The target is holo-[acyl-carrier-protein] synthase from Shewanella baltica: MAIVGLGTDIVEIERIQAHVARAGDKLAKRVLTEAELAIYTGHSQPSRYLAKRFAAKEAAAKALGTGIGRGVSFQHIHIGNNEDGAPTIHFTEGALARLQQLKATVGHISIADEKSYAIATVIIESQ

The starting antibody Fv is: VH: QVQLVQSGAEVKKPGSSVKVSCKASGGTFTYYSIHWVRQAPGQGLEWIGRIRADYGIANYNQKFKGRATITADKSTSTAYMELSSLRSEDTAVYYCARADLGNSLPLTYWGQGTLVTVSS VL: QIQLTQSPSSLSASVGDRVTITCSASSSIDEVYWYQQKPGKAPKAWIYYADILQSGVPSRFSGSGSGTDYTLTISSLQPEDFATYYCQQNRYYPFTFGGGTKVEIK

The predicted pose of the binder on its target:
């Protein structure tokens, strides 16, 4: 089948850390779904978890062709892990509507981080 | 330490175009949103749109879609806003601003503003 | 789009007064951001996430609210606080600002 969207995003982990230090969980609550927030609050490195999800959701919105805010919100993009620990992505509400508009059926995601940065790449496929 | 320096004031005739520049220094540019906000004399703030240099695609307030063009040049760390078909009500100070992190955070770093005066 | 209505549009107050500024959204949003602007200057980020002060903002400032109703309060007004204050939402495009509240010396 065909790739109909591709997005990548990178974020400085220090910027995420600074916002968590100033505002506690406010950024996390805006970016993370309820399920992701539960993982975040118990996570040994919560700022790095949040940075990876932030980059992931920005990359997803780029792959959809909208960016965050054209009917696609962070809350519409769900990042999980499969039984092997590999990241997964699926869409609801406005993001799902956009996925369907592109005649796409599935998203694929890869997430990486280093000392200073988190990066994510999302591919959107048609059937 | 991020500084945004804008191009100088301009006087324009109705029907013409203006292109304002916004050069960033003292920090990364490519992966952050640059926003454009204007303020007519004695009036409030009005969001025009934004761009991320890495993505290259701008989002616009619908009020300005068709007249505003927002671009970025990664190599020079400079964003541009061009407004065409100028009218007298476009007379305003035009600000660029960088969000601290993505679209979900406040506009923390502001340029000094560029006065655009539209008169015949 | 989300309309933000600030109240009052202007006020006159004396040094030491308690000042409250409101910002009402046309529909529910997560939070607002507040900016202070002095004449001839660019706005400054002042309050994040409805209630978190920007670095360097005096503790006499506070913010509160959720949903559609938000406030900025100055507990004891100082001479340097005379300015115009704007609320902003950035949850839904287009981003919108309130009309501003001008705080003047009585």
């Amino acid at each position: 089948m065909a790739i109909v969207g591709l997005g990548t995003d990178i974020v400085e982990i220090e910027r995420i850390q600074a916002h968590v230090a100033r505002a506690g969980d406010k950024l996390a609550k805006r970016v993370l779904t309820e399920a992701e927030l539960a993982i975040y609050t118990g996570h040994s490195q919560p700022s790095r978890y949040l940075a990876k999800r932030f980059a992931a959701k920005e990359a997803a919105a780029k792959a959809l062709g909208t960016g965050i805010g054209r009917g696609v919100s962070f809350q519409h993009i769900h990042i999980g892990n499969n039984e092997d620990g590999a990241p997964t992505i699926h869409f609801t509400e406005g993001a799902l509507a956009r996925l369907q508009q592109l005649k796409a059926t599935v998203g694929h995601i890869s997430i990486a981080d280093e000392k200073s940065y988190a990066i994510a790449t999302v591919i959107i496929e048609s059937q | 330490q991020v500084q945004l320096v804008q191009s100088g004031a301009e006087v324009k005739k109705p029907g013409s175009s203006v292109k304002v520049s916004c050069k960033a220094s003292g920090g990364t540019f490519t992966y952050y949103s640059i926003h454009w906000v204007r303020q007519a004399p004695g009036q409030g703030l009005e969001w025009i749109g934004r761009i991320r240099a890495d993505y290259g695609i701008a989002n616009y307030n619908q009020k300005f879609k068709g007249r505003a063009t927002i671009t970025a040049d990664k190599s020079t760390s400079t964003a541009y806003m061009e407004l065409s078909s100028l009218r007298s009500e476009d007379t305003a100070v035009y600000y660029c601003a960088r969000a601290d992190l993505g679209n979900s955070l406040p506009l923390t770093y502001w340029g000094q503003g560029t006065l655009v005066t539209v008169s015949s | 789009q989300i309309q933000l209505t600030q109240s009052p549009s202007s006020l006159s107050a004396s040094v030491g007064d308690r000042v409250t500024i409101t910002c009402s959204a046309s529909s529910s949003i997560d939070e607002v951001y507040w900016y202070q602007q002095k004449p001839g200057k660019a706005p400054k980020a002042w309050i994040y996430y409805a209630d978190i002060l920007q670095s360097g903002v005096p503790s006499r400032f506070s913010g509160s609210g959720s949903g559609t109703d938000y406030t900025l309060t100055i507990s004891s007004l100082q001479p340097e606080d005379f300015a115009t204050y704007y609320c902003q939402q950035n949850r839904y495009y287009p981003f919108t600002f309130g009309g501003g509240t001008k705080v003047e010396i009585k």

The site spans the target's helical residues from R15 to V31, a strand carrying D9 to V11, further helical positions including F54, E58, K62 and F74, and a loop from G65 to R70. Numbering runs sequentially along each chain. Antibody residues are marked VH or VL, and unmarked residues belong to the target.

All structures and effects here are computed predictions, and real binding may differ. Each mutant is built from and compared with the reference, the best design so far, which is initially the starting Fv.

## Mutant 1: VH S104I

VH S104, in CDR-H3, rests against R30 and forms a backbone hydrogen bond with it. With isoleucine here, the modelled interaction gets stronger, and the mutant becomes the reference.

The hydrogen bond is gone, but the larger side chain reaches L27 and F74 as well as R30. Covering these hydrophobic residues probably outweighs the lost polar contact.

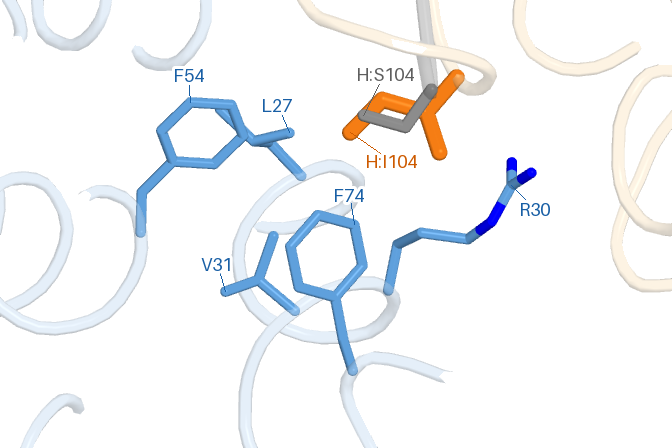
VH S104I, with the old side chain gray, the new one orange, and target residues L27, R30, V31, F54 and F74 blue. Each close-up shows one of several predicted models, with close polar atoms joined by dashes; the text counts only contacts that most of the models share.

## Mutant 2: VL E31D

This substitution shortens a CDR-L1 glutamate that forms a salt bridge with R30. The predicted interaction strengthens, so VL D31 is carried forward.

The aspartate only grazes R30, while neighbouring VL D30 now lies against that arginine and VH N59 gains a hydrogen bond to R70. Such adjustments may compensate, but the contacts do not clearly explain why giving up a salt bridge helps.

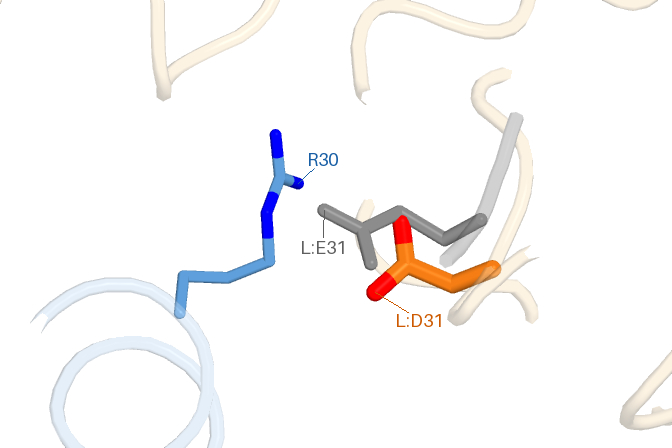
VL E31D beside target R30.

## Mutant 3: VH I57Y

Tyrosine replaces a CDR-H2 isoleucine that sits against T66. The modelled interaction is essentially unchanged, and the reference keeps isoleucine.

The tyrosine touches G65 and T66 and hydrogen-bonds to the backbone of T66 and G67. Meanwhile, VH A58 and VH N59 lose their hydrogen bonds to R70, and VH D100 loses its salt bridge with R15. Gains and losses plausibly cancel.

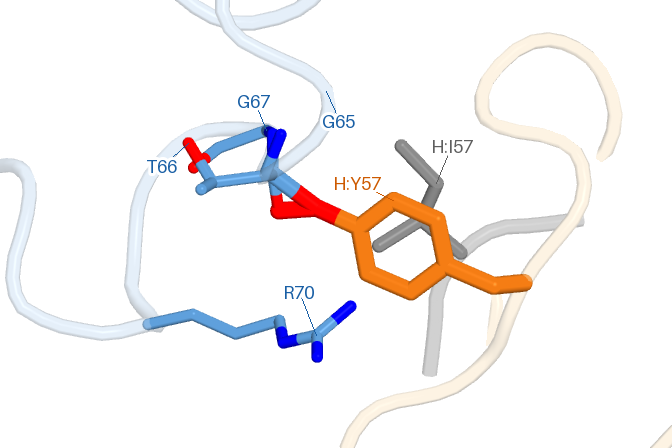
VH I57Y with target residues G65, T66, G67 and R70.

## Mutant 4: VH Y55D/VL D30Y

VH Y55 in CDR-H2 lies against K62 and G67, while VL D30 in CDR-L1 contacts R30. Exchanging their residue types makes the modelled interaction stronger, and both substitutions enter the reference.

VH D55 still touches K62, and VL Y30 still touches R30. Elsewhere, VH N59 gains a hydrogen bond to the T66 backbone and joins VL Y93 against R70, although VH A58 loses its bond to R70 and VH D100 its bridge to R15. A better fit along the target loop may contribute, but this pair alone cannot show which substitution matters.

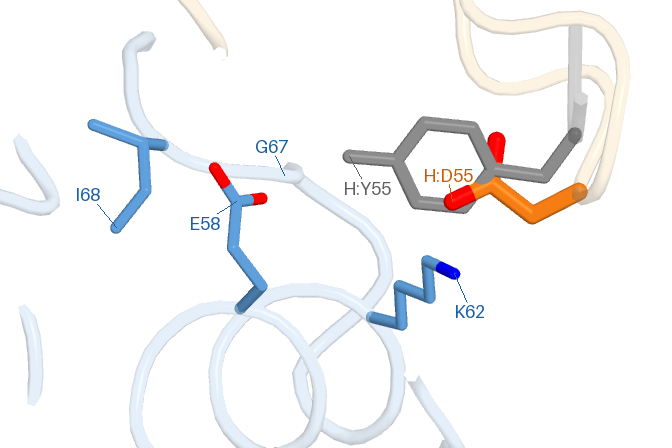
VH Y55D with target residues E58, K62, G67 and I68.

## Mutant 5: VL D31Y

VL D31, which now only brushes K26, gives way to a bulky tyrosine. The result is a weaker predicted interaction, so aspartate stays.

The tyrosine leans on K26 and hydrogen-bonds to its backbone, but VH R50 loses its hydrogen bond to the I68 backbone. The local gain may come at the expense of fit elsewhere.

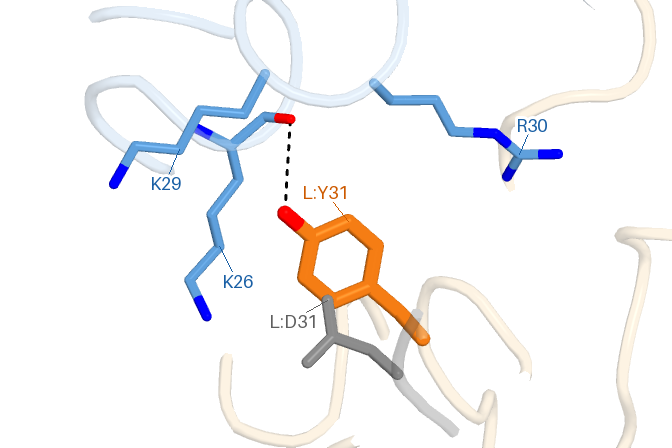
VL D31Y near target K26, K29 and R30.

## Mutant 6: VH R52Y/VL D31Q

VH R52 in CDR-H2 forms salt bridges with D9 and E58, despite lying near the positive K62. VL D31 has only marginal contact with K26. Replacing both makes the modelled interaction much weaker, and neither substitution is kept.

VH Y52 contacts K62 but cannot form the salt bridges, and VL Q31 scarcely reaches R30. Hydrogen bonds from VH N59 to T66 and from VL Y33 to R30 also disappear. Lost charge pairing is the likeliest cause, although the VH substitution is not tested alone.

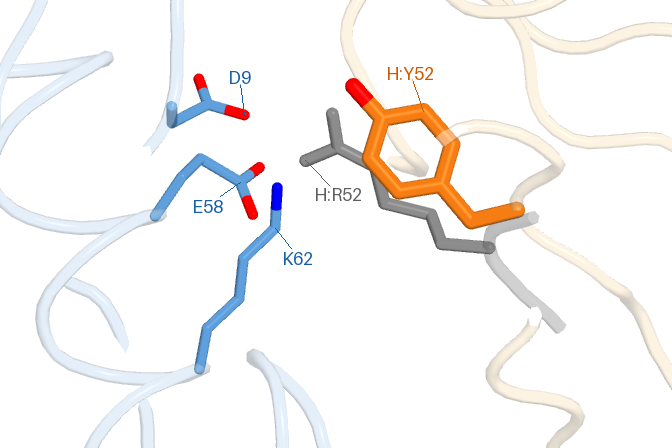
VH R52Y with target residues D9, E58 and K62.

## Mutant 7: VL Y30D

VL Y30, which rests on R30, returns to the starting aspartate. Predicted strength stays about the same, and the reference retains tyrosine.

The aspartate maintains the contact and adds a salt bridge, so an acid and an aromatic ring appear to be comparable partners for this arginine. This suggests that the gain in mutant 4 owes more to VH Y55D.

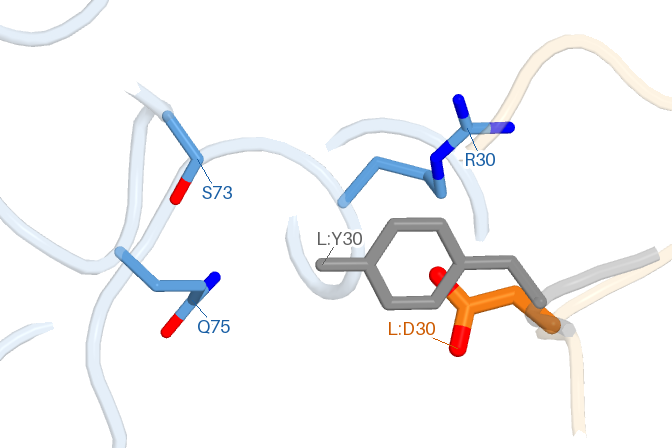
VL Y30D with target R30, S73 and Q75.

## Mutant 8: VH L101F

VH L101 in CDR-H3 nestles among I16, H19, L27 and F54. Phenylalanine leaves the modelled interaction about as strong as before, so leucine remains.

The ring keeps all these neighbours and also reaches R15. This largely hydrophobic patch seems to have room for a larger side chain without rewarding it.

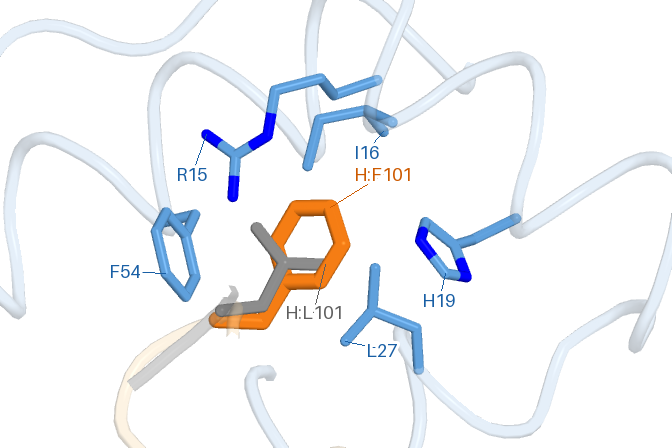
VH L101F among target residues R15, I16, H19, L27 and F54.

## Mutant 9: VH N103H/VL L53N

VH N103 in CDR-H3 hydrogen-bonds to the I68 backbone, whereas VL L53 in CDR-L2 has no lasting target contact. The pair makes no appreciable difference to the predicted interaction and is set aside.

Histidine trades the hydrogen bond for packing against I68 and F74, perhaps an even exchange. VL N53 stays out of the interface.

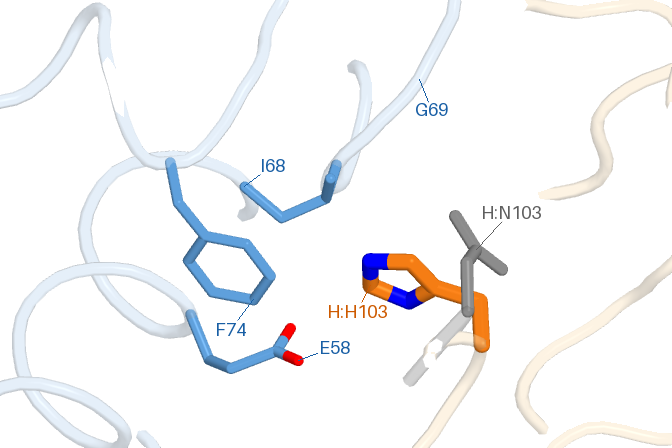
VH N103H with target E58, I68, G69 and F74.

## Mutant 10: VH D55Y/VH N103D

VH D55, which touches K62, returns to tyrosine, and aspartate replaces VH N103 with its hydrogen bond to the I68 backbone. The modelled interaction gets stronger, making this the new reference.

VH Y55 again contacts K62 and G67, while VH D103 has no persistent target partner. Farther away, VH T28 and VH T30 in CDR-H1 gain hydrogen bonds to R15. VH R52 loses its bridge to D9, but is no longer close to the like-charged K62, nor VH D54 to D9.

New hydrogen bonds and reduced repulsion may explain the gain. Neither substitution can take sole credit, especially as opposite changes at VH 55 have each appeared in a favourable pair.

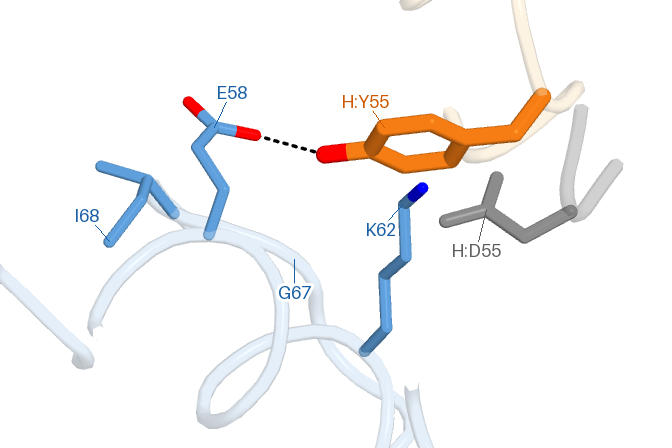
VH D55Y with target residues E58, K62, G67 and I68.

## Mutant 11: VH A99L/VH I104V

Within CDR-H3, VH A99 makes no consistent target contact, and VH I104 lies against L27 and F74. Enlarging the first and trimming the second weakens the predicted interaction, so the reference stands.

VH L99 finds no target partner, and VH V104 keeps the same neighbours. However, VH L101 loses L27, and VH T28 and VH T30 lose hydrogen bonding to R15. Either added bulk within the loop or poorer filling by valine could be responsible.

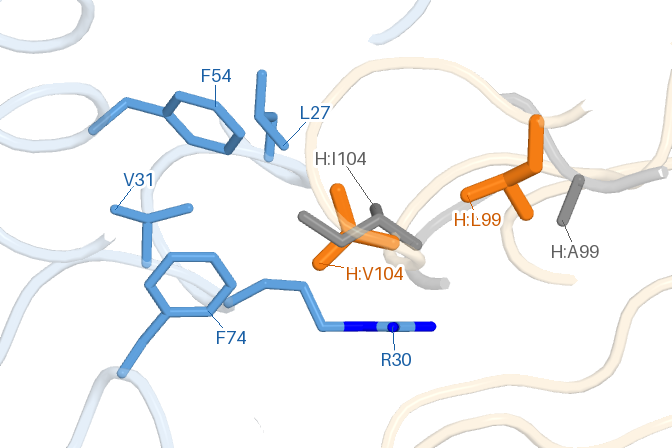
VH A99L/VH I104V with target L27, R30, V31, F54 and F74.

## Mutant 12: VL D31Y

Tyrosine again replaces VL D31, which in the current reference skims K26 and R30. This time the modelled interaction holds roughly level, and the substitution is not adopted.

The ring settles against K26. Around R30, VH I104 gains packing and VL N90 a backbone hydrogen bond, while VL Y49 loses contact. The contrast with mutant 5 shows that a substitution's effect can depend on the rest of the antibody.

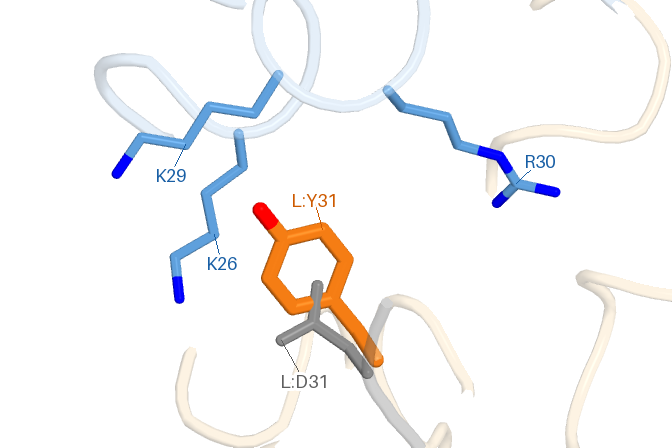
VL D31Y alongside target K26, K29 and R30.

## Mutant 13: VH L101I/VL Y48L

VH L101 now contacts H19, L27 and F54, and the framework residue VL Y48 lightly touches R22. With both replaced, the modelled interaction gets weaker, and the pair is dropped.

VH I101 keeps H19 and F54 and reaches R15 and I16, but leaves L27. VL L48 remains peripheral. VH T28 and VH T30 lose their hydrogen bonds to R15, a plausible cost that cannot be assigned to either substitution from this pair.

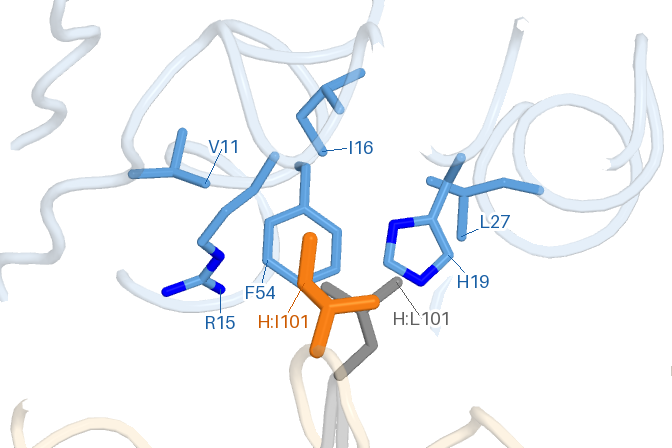
VH L101I among target V11, R15, I16, H19, L27 and F54.

## Mutant 14: VH L101I

Here the leucine against H19, L27 and F54 becomes isoleucine with no accompanying change. A weaker predicted interaction follows, and leucine is retained.

Isoleucine touches the same residues, yet the hydrogen bonds from VH T28 and VH T30 to R15 vanish again, and VH D54 approaches the like-charged D9. New salt bridges from VH D54 to K62 and VH D100 to R15 apparently do not compensate. Since phenylalanine is tolerated, the problem may be isoleucine's branching next to the backbone.

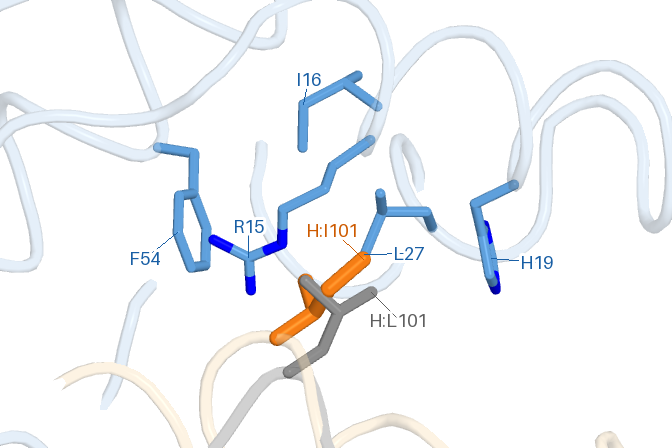
VH L101I with target R15, I16, H19, L27 and F54.

## Mutant 15: VH Y31S

VH Y31 in CDR-H1 spreads across D9, I10, V11, R15, F54 and E58, hydrogen-bonding to D9 and the I10 backbone. Cutting it down to serine leaves the modelled interaction much the same, and the reference keeps tyrosine.

Serine makes no sustained target contact. VH D54 gains a salt bridge with K62 and VL Y49 a hydrogen bond to H19, but the contacts do not fully explain this tolerance. A residue with many neighbours is not necessarily essential.

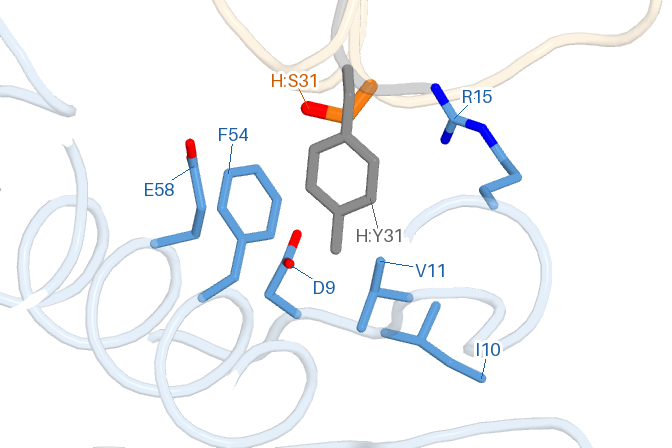
VH Y31S with target D9, I10, V11, R15, F54 and E58.

## The resulting design

Mutant 10 is the best overall, with a much stronger predicted interaction than the starting Fv. It differs from the start by VH N103D/VH S104I/VL D30Y/VL E31D.

Its sequence is: VH: QVQLVQSGAEVKKPGSSVKVSCKASGGTFTYYSIHWVRQAPGQGLEWIGRIRADYGIANYNQKFKGRATITADKSTSTAYMELSSLRSEDTAVYYCARADLGDILPLTYWGQGTLVTVSS VL: QIQLTQSPSSLSASVGDRVTITCSASSSIYDVYWYQQKPGKAPKAWIYYADILQSGVPSRFSGSGSGTDYTLTISSLQPEDFATYYCQQNRYYPFTFGGGTKVEIK

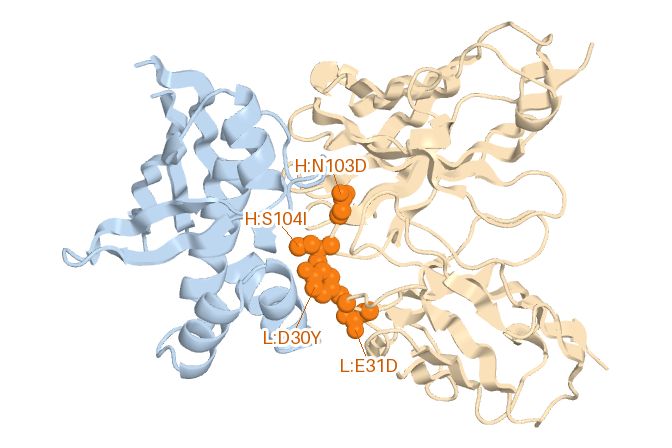
The final complex, with the target pale blue, the antibody pale orange, and side chains that differ from the start as orange spheres.

## What this target asks of a binder

The predictions favour a hydrophobic CDR-H3 against H19, L27, F54 and F74. Isoleucine is preferred to serine at VH 104, while VH 101 does better with leucine or phenylalanine than with isoleucine.

Around this patch, the favoured design pairs VH R52 with E58 and VL D51 with K26. Hydrogen bonds link VH T28 and VH T30 to R15, VH R50 to the I68 backbone, and VL Y33 and VL N90 to R30. Aspartate is preferred to glutamate at VL 31, and VH Y55 and VH D103 are supported as a pair. There is more latitude at VH 31 (tyrosine or serine), VH 57 (isoleucine or tyrosine) and VL 30 (tyrosine or aspartate).

The predictions argue against VH L101I, VH A99L/VH I104V and especially VH R52Y/VL D31Q, and tyrosine at VL 31 is neutral at best. Overall, they favour covering the hydrophobic patch while preserving the polar contacts around it, since extra contacts at the edge often bring no predicted gain.